The target is bis(5'-nucleosyl)-tetraphosphatase (symmetrical) from Bacillota.

Target sequence: MGEIAVLNKDIANHLKASMSGKRYDHTLGVAGTAKKLAEIHGADHDKAETAALLHDAARDFNHEYILQMCQKYNITADEVEKAVPDLLHAKIGACMAGDIYGIKDSEVLDAIRFHTTGRKNMSILEKIIFIADMIEPGRDFPGVEDLRELAFKNLDKAVITGLDSTLRYVIERGLLIHTDSIEARNHLLGC

Starting minibinder: MVPELSKTARKVLDRIYDSDYGYLLGIYYSSGYSELTEEQRKELTEERDKVIESMKKDFREKR

All structures and binding outcomes here are computed predictions, not laboratory measurements.

## Mutant 1: Y33I

What happens to binding if we go with Y33I?

Result: Predicted binding gets much weaker. The binder's Tyr33, in helix 2, hydrogen-bonds to the backbone of target Asp60 and rests against Asp60, Phe61 and Asn62. Isoleucine has neither the ring nor the hydroxyl, which may be why the mutant cannot be placed reliably.

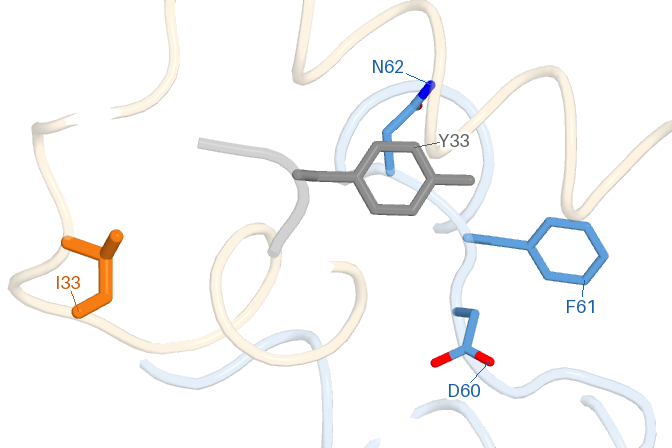
Y33I on the earlier pose, with the old side chain gray, the new one orange and target Asp60, Phe61 and Asn62 blue. These views use one predicted model apiece and draw its polar contacts as dashes; only those that persist from model to model count as bonds in the text.

## Mutant 2: L5F

Following L5F, how does the binder compare with the starting design?

Result: It is predicted to bind far worse. In a binder loop, Leu5 makes a backbone-to-backbone hydrogen bond with target Ala17 and nestles against Ser18 and Met19. The mutant's placement is uncertain; perhaps a rigid ring disturbs that close approach.

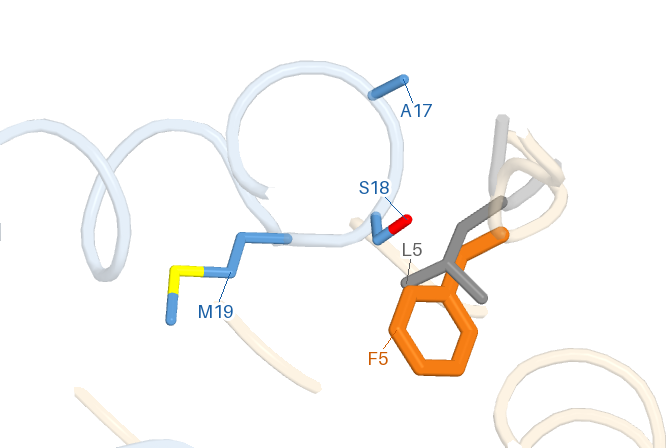
L5F beside target Ala17, Ser18 and Met19.

## Mutant 3: Y17E/M55Y

Should Y17E/M55Y be avoided?

Result: Yes, predicted binding drops sharply. The binder's Tyr17, in helix 1, lies against target Lys22, Arg23 and His26, while its Met55, in helix 3, meets target His14. No dependable complex emerges, and either mutation could be responsible.

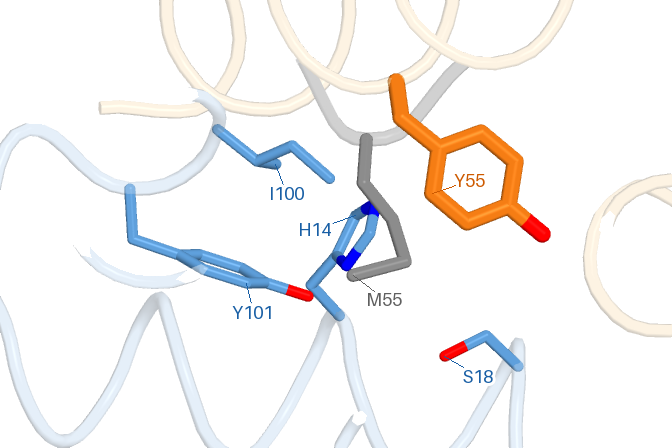
M55Y among target His14, Ser18, Ile100 and Tyr101.

## Mutant 4: Y28L/M55H

How does Y28L/M55H compare with the starting design in affinity?

Result: Its computed affinity falls far short. Binder loop residue Tyr28 sits among target Leu87, Thr116, Thr117, Thr166 and Val170 and hydrogen-bonds to Ser181. Leucine cannot supply that bond, but with Met55 also changed and no trustworthy pose, the cause stays open.

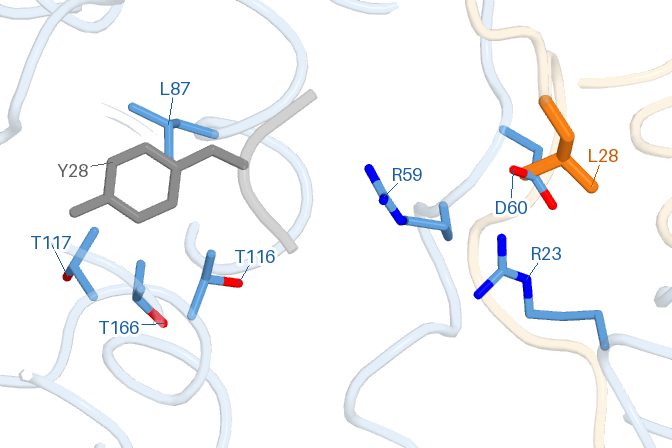
Y28L on the earlier pose, near target Leu87, Thr116, Thr117 and Thr166.

## Mutant 5: L24A

What does L24A do to binding?

Result: Modelled binding weakens greatly, leaving the binder's position uncertain. Its loop residue Leu24 leans on target Ser165 and Tyr169. Alanine probably gives up packing that matters in this version of the loop.

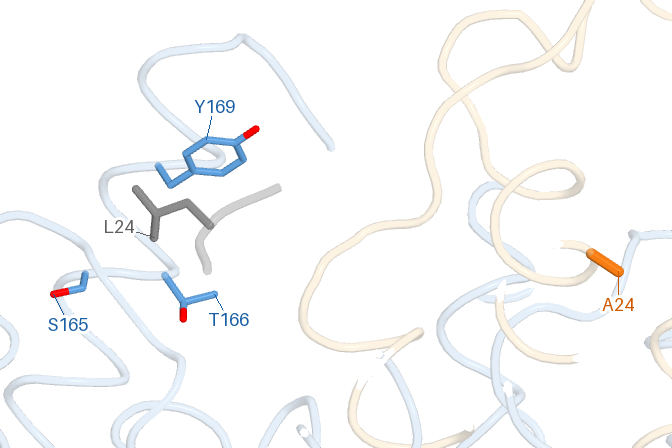
L24A on the earlier pose, beside target Ser165, Thr166 and Tyr169.

## Mutant 6: I27G

After I27G, how does the binder measure up to the starting design?

Result: It is predicted to bind better, and I27G is carried forward. The binder's Ile27 presses against target Thr116, whereas glycine only grazes that area. Binder Gly26 gains a backbone hydrogen bond to target Thr116, and binder Tyr28 bonds to the backbone of target His178. The binder's Tyr21 also reaches target Tyr169, although its Leu24 leaves target Ser165. Removing a branched side chain may let the loop settle more closely.

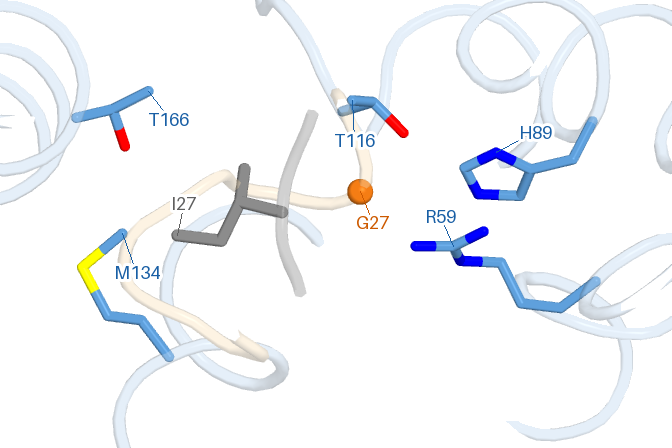
I27G near target Arg59, His89 and Thr116.

## Mutant 7: V2Y/Y23W

Should we steer clear of V2Y/Y23W?

Result: Yes, predicted binding drops below that of the best design so far. Near the binder's N-terminus, Tyr2 makes fuller contact with target His14 and Ala17 than valine does. However, the binder loop's Tyr23 rests on target Arg139 and Phe141, and tryptophan finds no lasting partner. That loss may outweigh the gain, though neither mutation is tested alone.

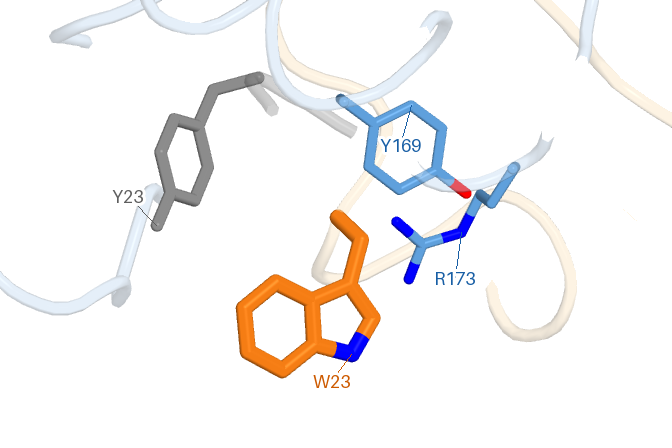
Y23W with the old binder overlaid on the new pose, near target Tyr169 and Arg173.

## Mutant 8: Y33H

How does the affinity of Y33H compare with that of the best design so far?

Result: The predictions match closely, and Tyr33 stays. Histidine preserves the hydrogen bond to the backbone of target Asp60 and the packing against Asp60, Phe61 and Asn62. Together with Y33I, this suggests that the site suits a flat ring able to donate a hydrogen bond.

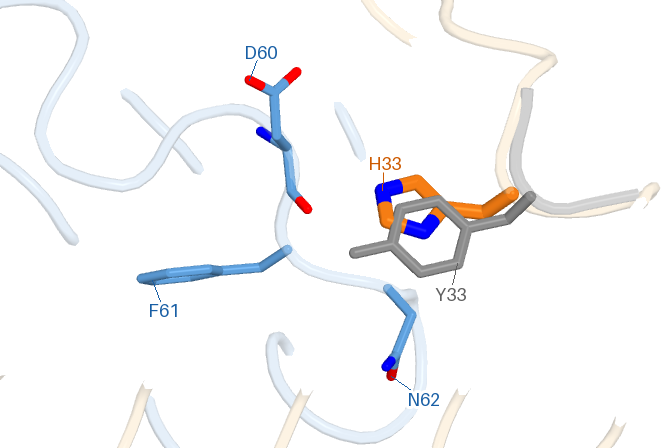
Y33H against target Asp60, Phe61 and Asn62.

## Mutant 9: D14Y

What happens if we choose D14Y?

Result: Predicted binding gets much weaker, with no convincing arrangement of the complex. Asp14, in binder helix 1, hydrogen-bonds to target Ser20 and the backbone of Lys22. A small carboxylate suits the exposed amides at the start of a helix, a role bulky tyrosine probably cannot fill.

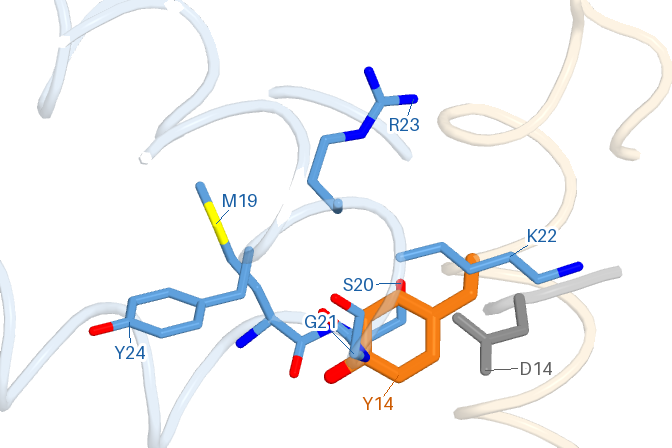
D14Y on the earlier pose, beside target Ser20, Gly21 and Lys22.

## Mutant 10: M55L

With M55L, how does the binder compare with the best design so far?

Result: It is expected to bind far worse. Leucine keeps methionine's contact with target His14 and adds Ala17, while binder Phe59 and Arg63 pick up target His14 and Leu7, respectively. These contacts do not explain the drop.

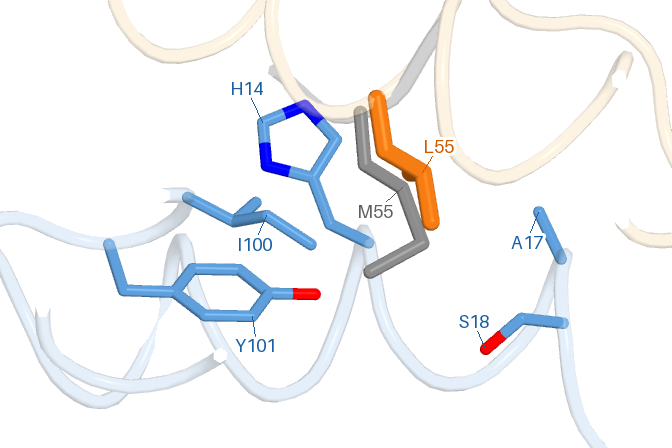
M55L among target His14, Ala17 and Ser18.

## Mutant 11: Y29L

Should Y29L be avoided?

Result: Yes, computed binding drops steeply. The binder loop's Tyr29 lies against target Val84 and Leu175 and hydrogen-bonds to the backbone of Leu176. Leucine loses all of this. Binder Tyr21 and Tyr23 also lose or swap partners, suggesting that Tyr29 helps position the whole loop.

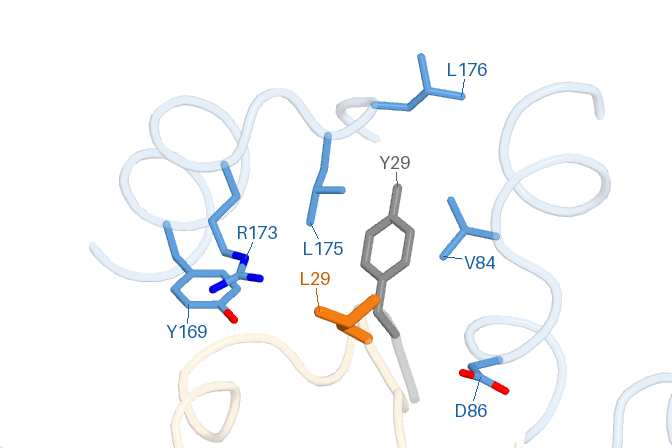
Y29L near target Val84, Leu175 and Leu176.

## Mutant 12: K56M

Where does K56M stand in affinity against the best design so far?

Result: Its predicted affinity falls short. Methionine in binder helix 3 keeps the contact with target Ile100 and removes a positive charge near Lys72, but loses the salt bridge to Asp99. The bridge from binder Glu53 to target Lys72 also disappears. Those pairings seem worth more than the relief from repulsion.

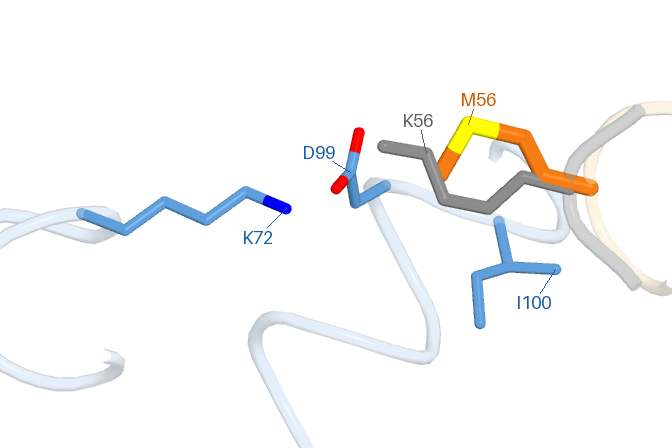
K56M beside target Lys72, Asp99 and Ile100.

## Mutant 13: Y21E

How does binding respond to Y21E?

Result: Predicted binding improves, so Y21E joins I27G. At the end of binder helix 1, Tyr21 rests on target Tyr169, which glutamate only brushes. The hydrogen bonds gained with I27G also vanish, so these contacts do not explain the improvement. Attraction to nearby target arginines is one possibility.

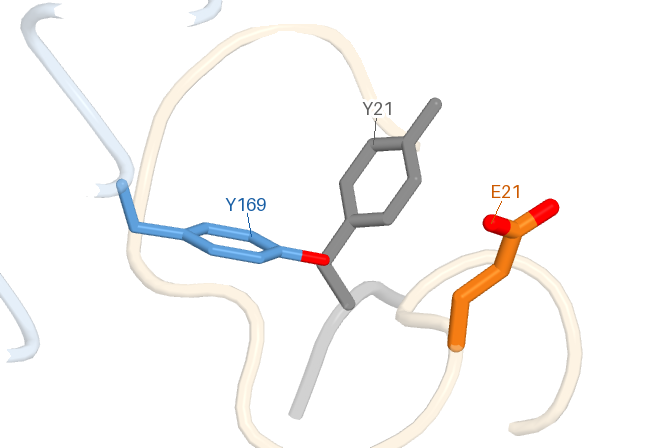
Y21E beside target Tyr169.

## Mutant 14: G27S

Following G27S, how does the binder compare with the best design so far?

Result: It is predicted to bind comparably, and Gly27 stays. Glycine skims target Asp86, and serine skims target Arg59. This binder loop position appears to accept a small residue without needing much contact from it.

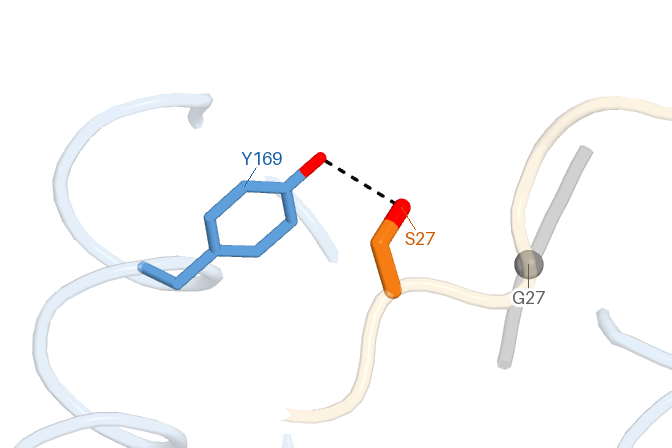
G27S with the old binder overlaid on the new pose, near target Tyr169.

## Mutant 15: L24G/R48H

Should we steer clear of L24G/R48H?

Result: No, it boosts predicted binding, and both mutations are kept. In the binder loop, Gly24 gives up leucine's packing against target Tyr169. In binder helix 3, His48 trades arginine's hydrogen bonds to the backbone of target Arg59 and Asp60 for packing against Asp60 and Tyr65, while retaining Phe61. Binder Leu13, Arg41 and Thr45 gain contacts with target Asp60, Asn62 and Glu64, respectively. A closer fit along this stretch may help, but neither mutation can be credited alone.

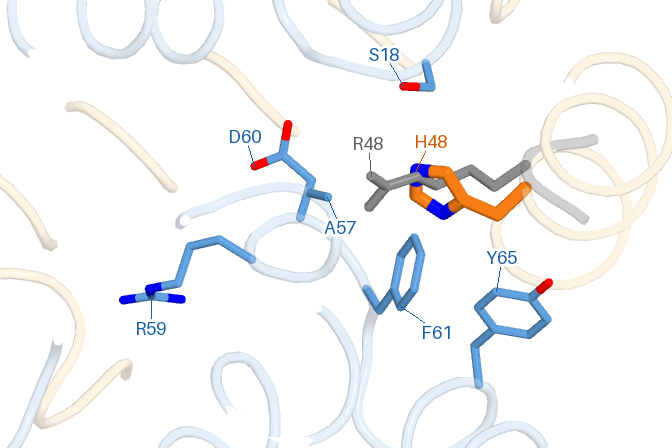
R48H near target Arg59, Asp60, Phe61 and Tyr65.

## Mutant 16: I52N/M55L

How does I52N/M55L compare in affinity with the best design so far?

Result: Its modelled affinity falls short. Ile52, in binder helix 3, fits against target Phe61 and Met96; asparagine instead hydrogen-bonds to target Tyr65. Binder Leu55 still meets target His14. Losing hydrophobic packing is a plausible cost, but M55L, unfavorable by itself earlier, may contribute.

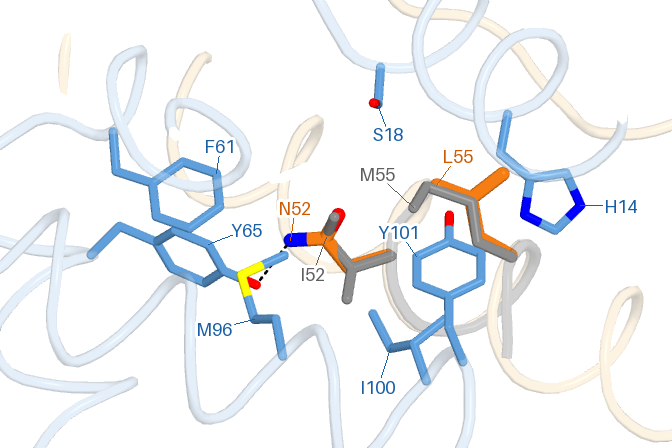
I52N/M55L among target His14, Phe61, Tyr65 and Met96.

## Mutant 17: Y33H/I52N

What happens to binding with Y33H/I52N?

Result: Predicted binding gets weaker, so neither mutation is kept. Binder Asn52 again exchanges target Phe61 and Met96 for a bond to Tyr65. Binder His33 keeps its hydrogen bond to target Asp60 but loses tyrosine's bond to the Arg59 backbone and its packing against Asp60 and Phe61. Since Y33H alone is neutral in an earlier design, I52N is the likelier cause, though this is not established.

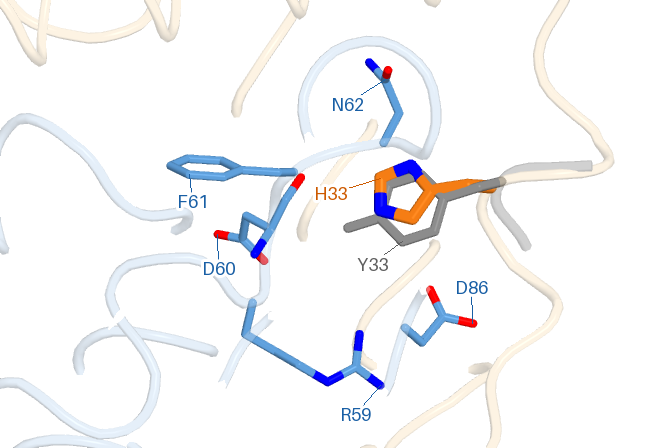
Y33H beside target Arg59, Asp60, Phe61 and Asn62.

## What this target wants

The best design overall carries Y21E/L24G/I27G/R48H and is predicted to bind far better than the start, with a confidently modelled interface.

Final sequence: MVPELSKTARKVLDRIYDSDEGYGLGGYYSSGYSELTEEQRKELTEEHDKVIESMKKDFREKR

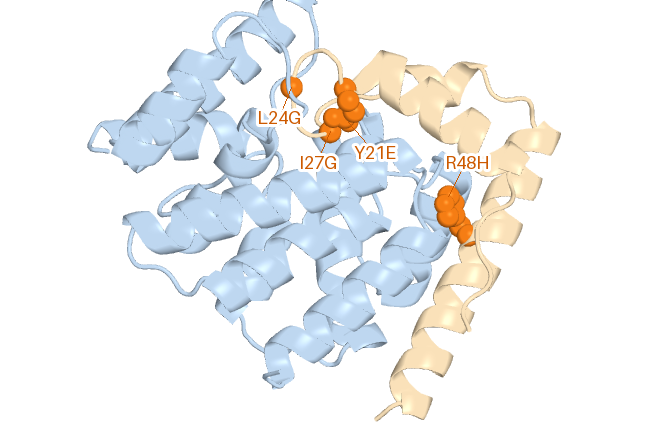
The final complex, with the target pale blue, the binder pale orange and side chains that differ from the start as orange spheres.

The predictions favor hydrogen-bonding rings on the binder: Tyr29 by target Leu175 and Leu176, and tyrosine, or possibly histidine, at binder position 33 by target Asp60. Aliphatic replacements fare poorly at both. Binder Tyr17 and Tyr28 also look important, though neither is changed alone.

They also favor keeping the binder's compact Asp14 by target Ser20, its Lys56 paired with target Asp99, and its hydrophobic Leu5, Met55 and probably Ile52. Bulky rings at binder positions 5 and 14 are disfavored, as is even the modest swap to leucine at 55.

At binder position 21, glutamate is preferred to tyrosine, and in the final model it forms salt bridges with target Arg23, Arg59 and Arg139. Binder position 27 suits glycine or serine. Trimming the binder's Leu24 calls for more care: alanine is strongly disfavored in the starting loop, while glycine is favored alongside R48H, with I27G and Y21E already in place.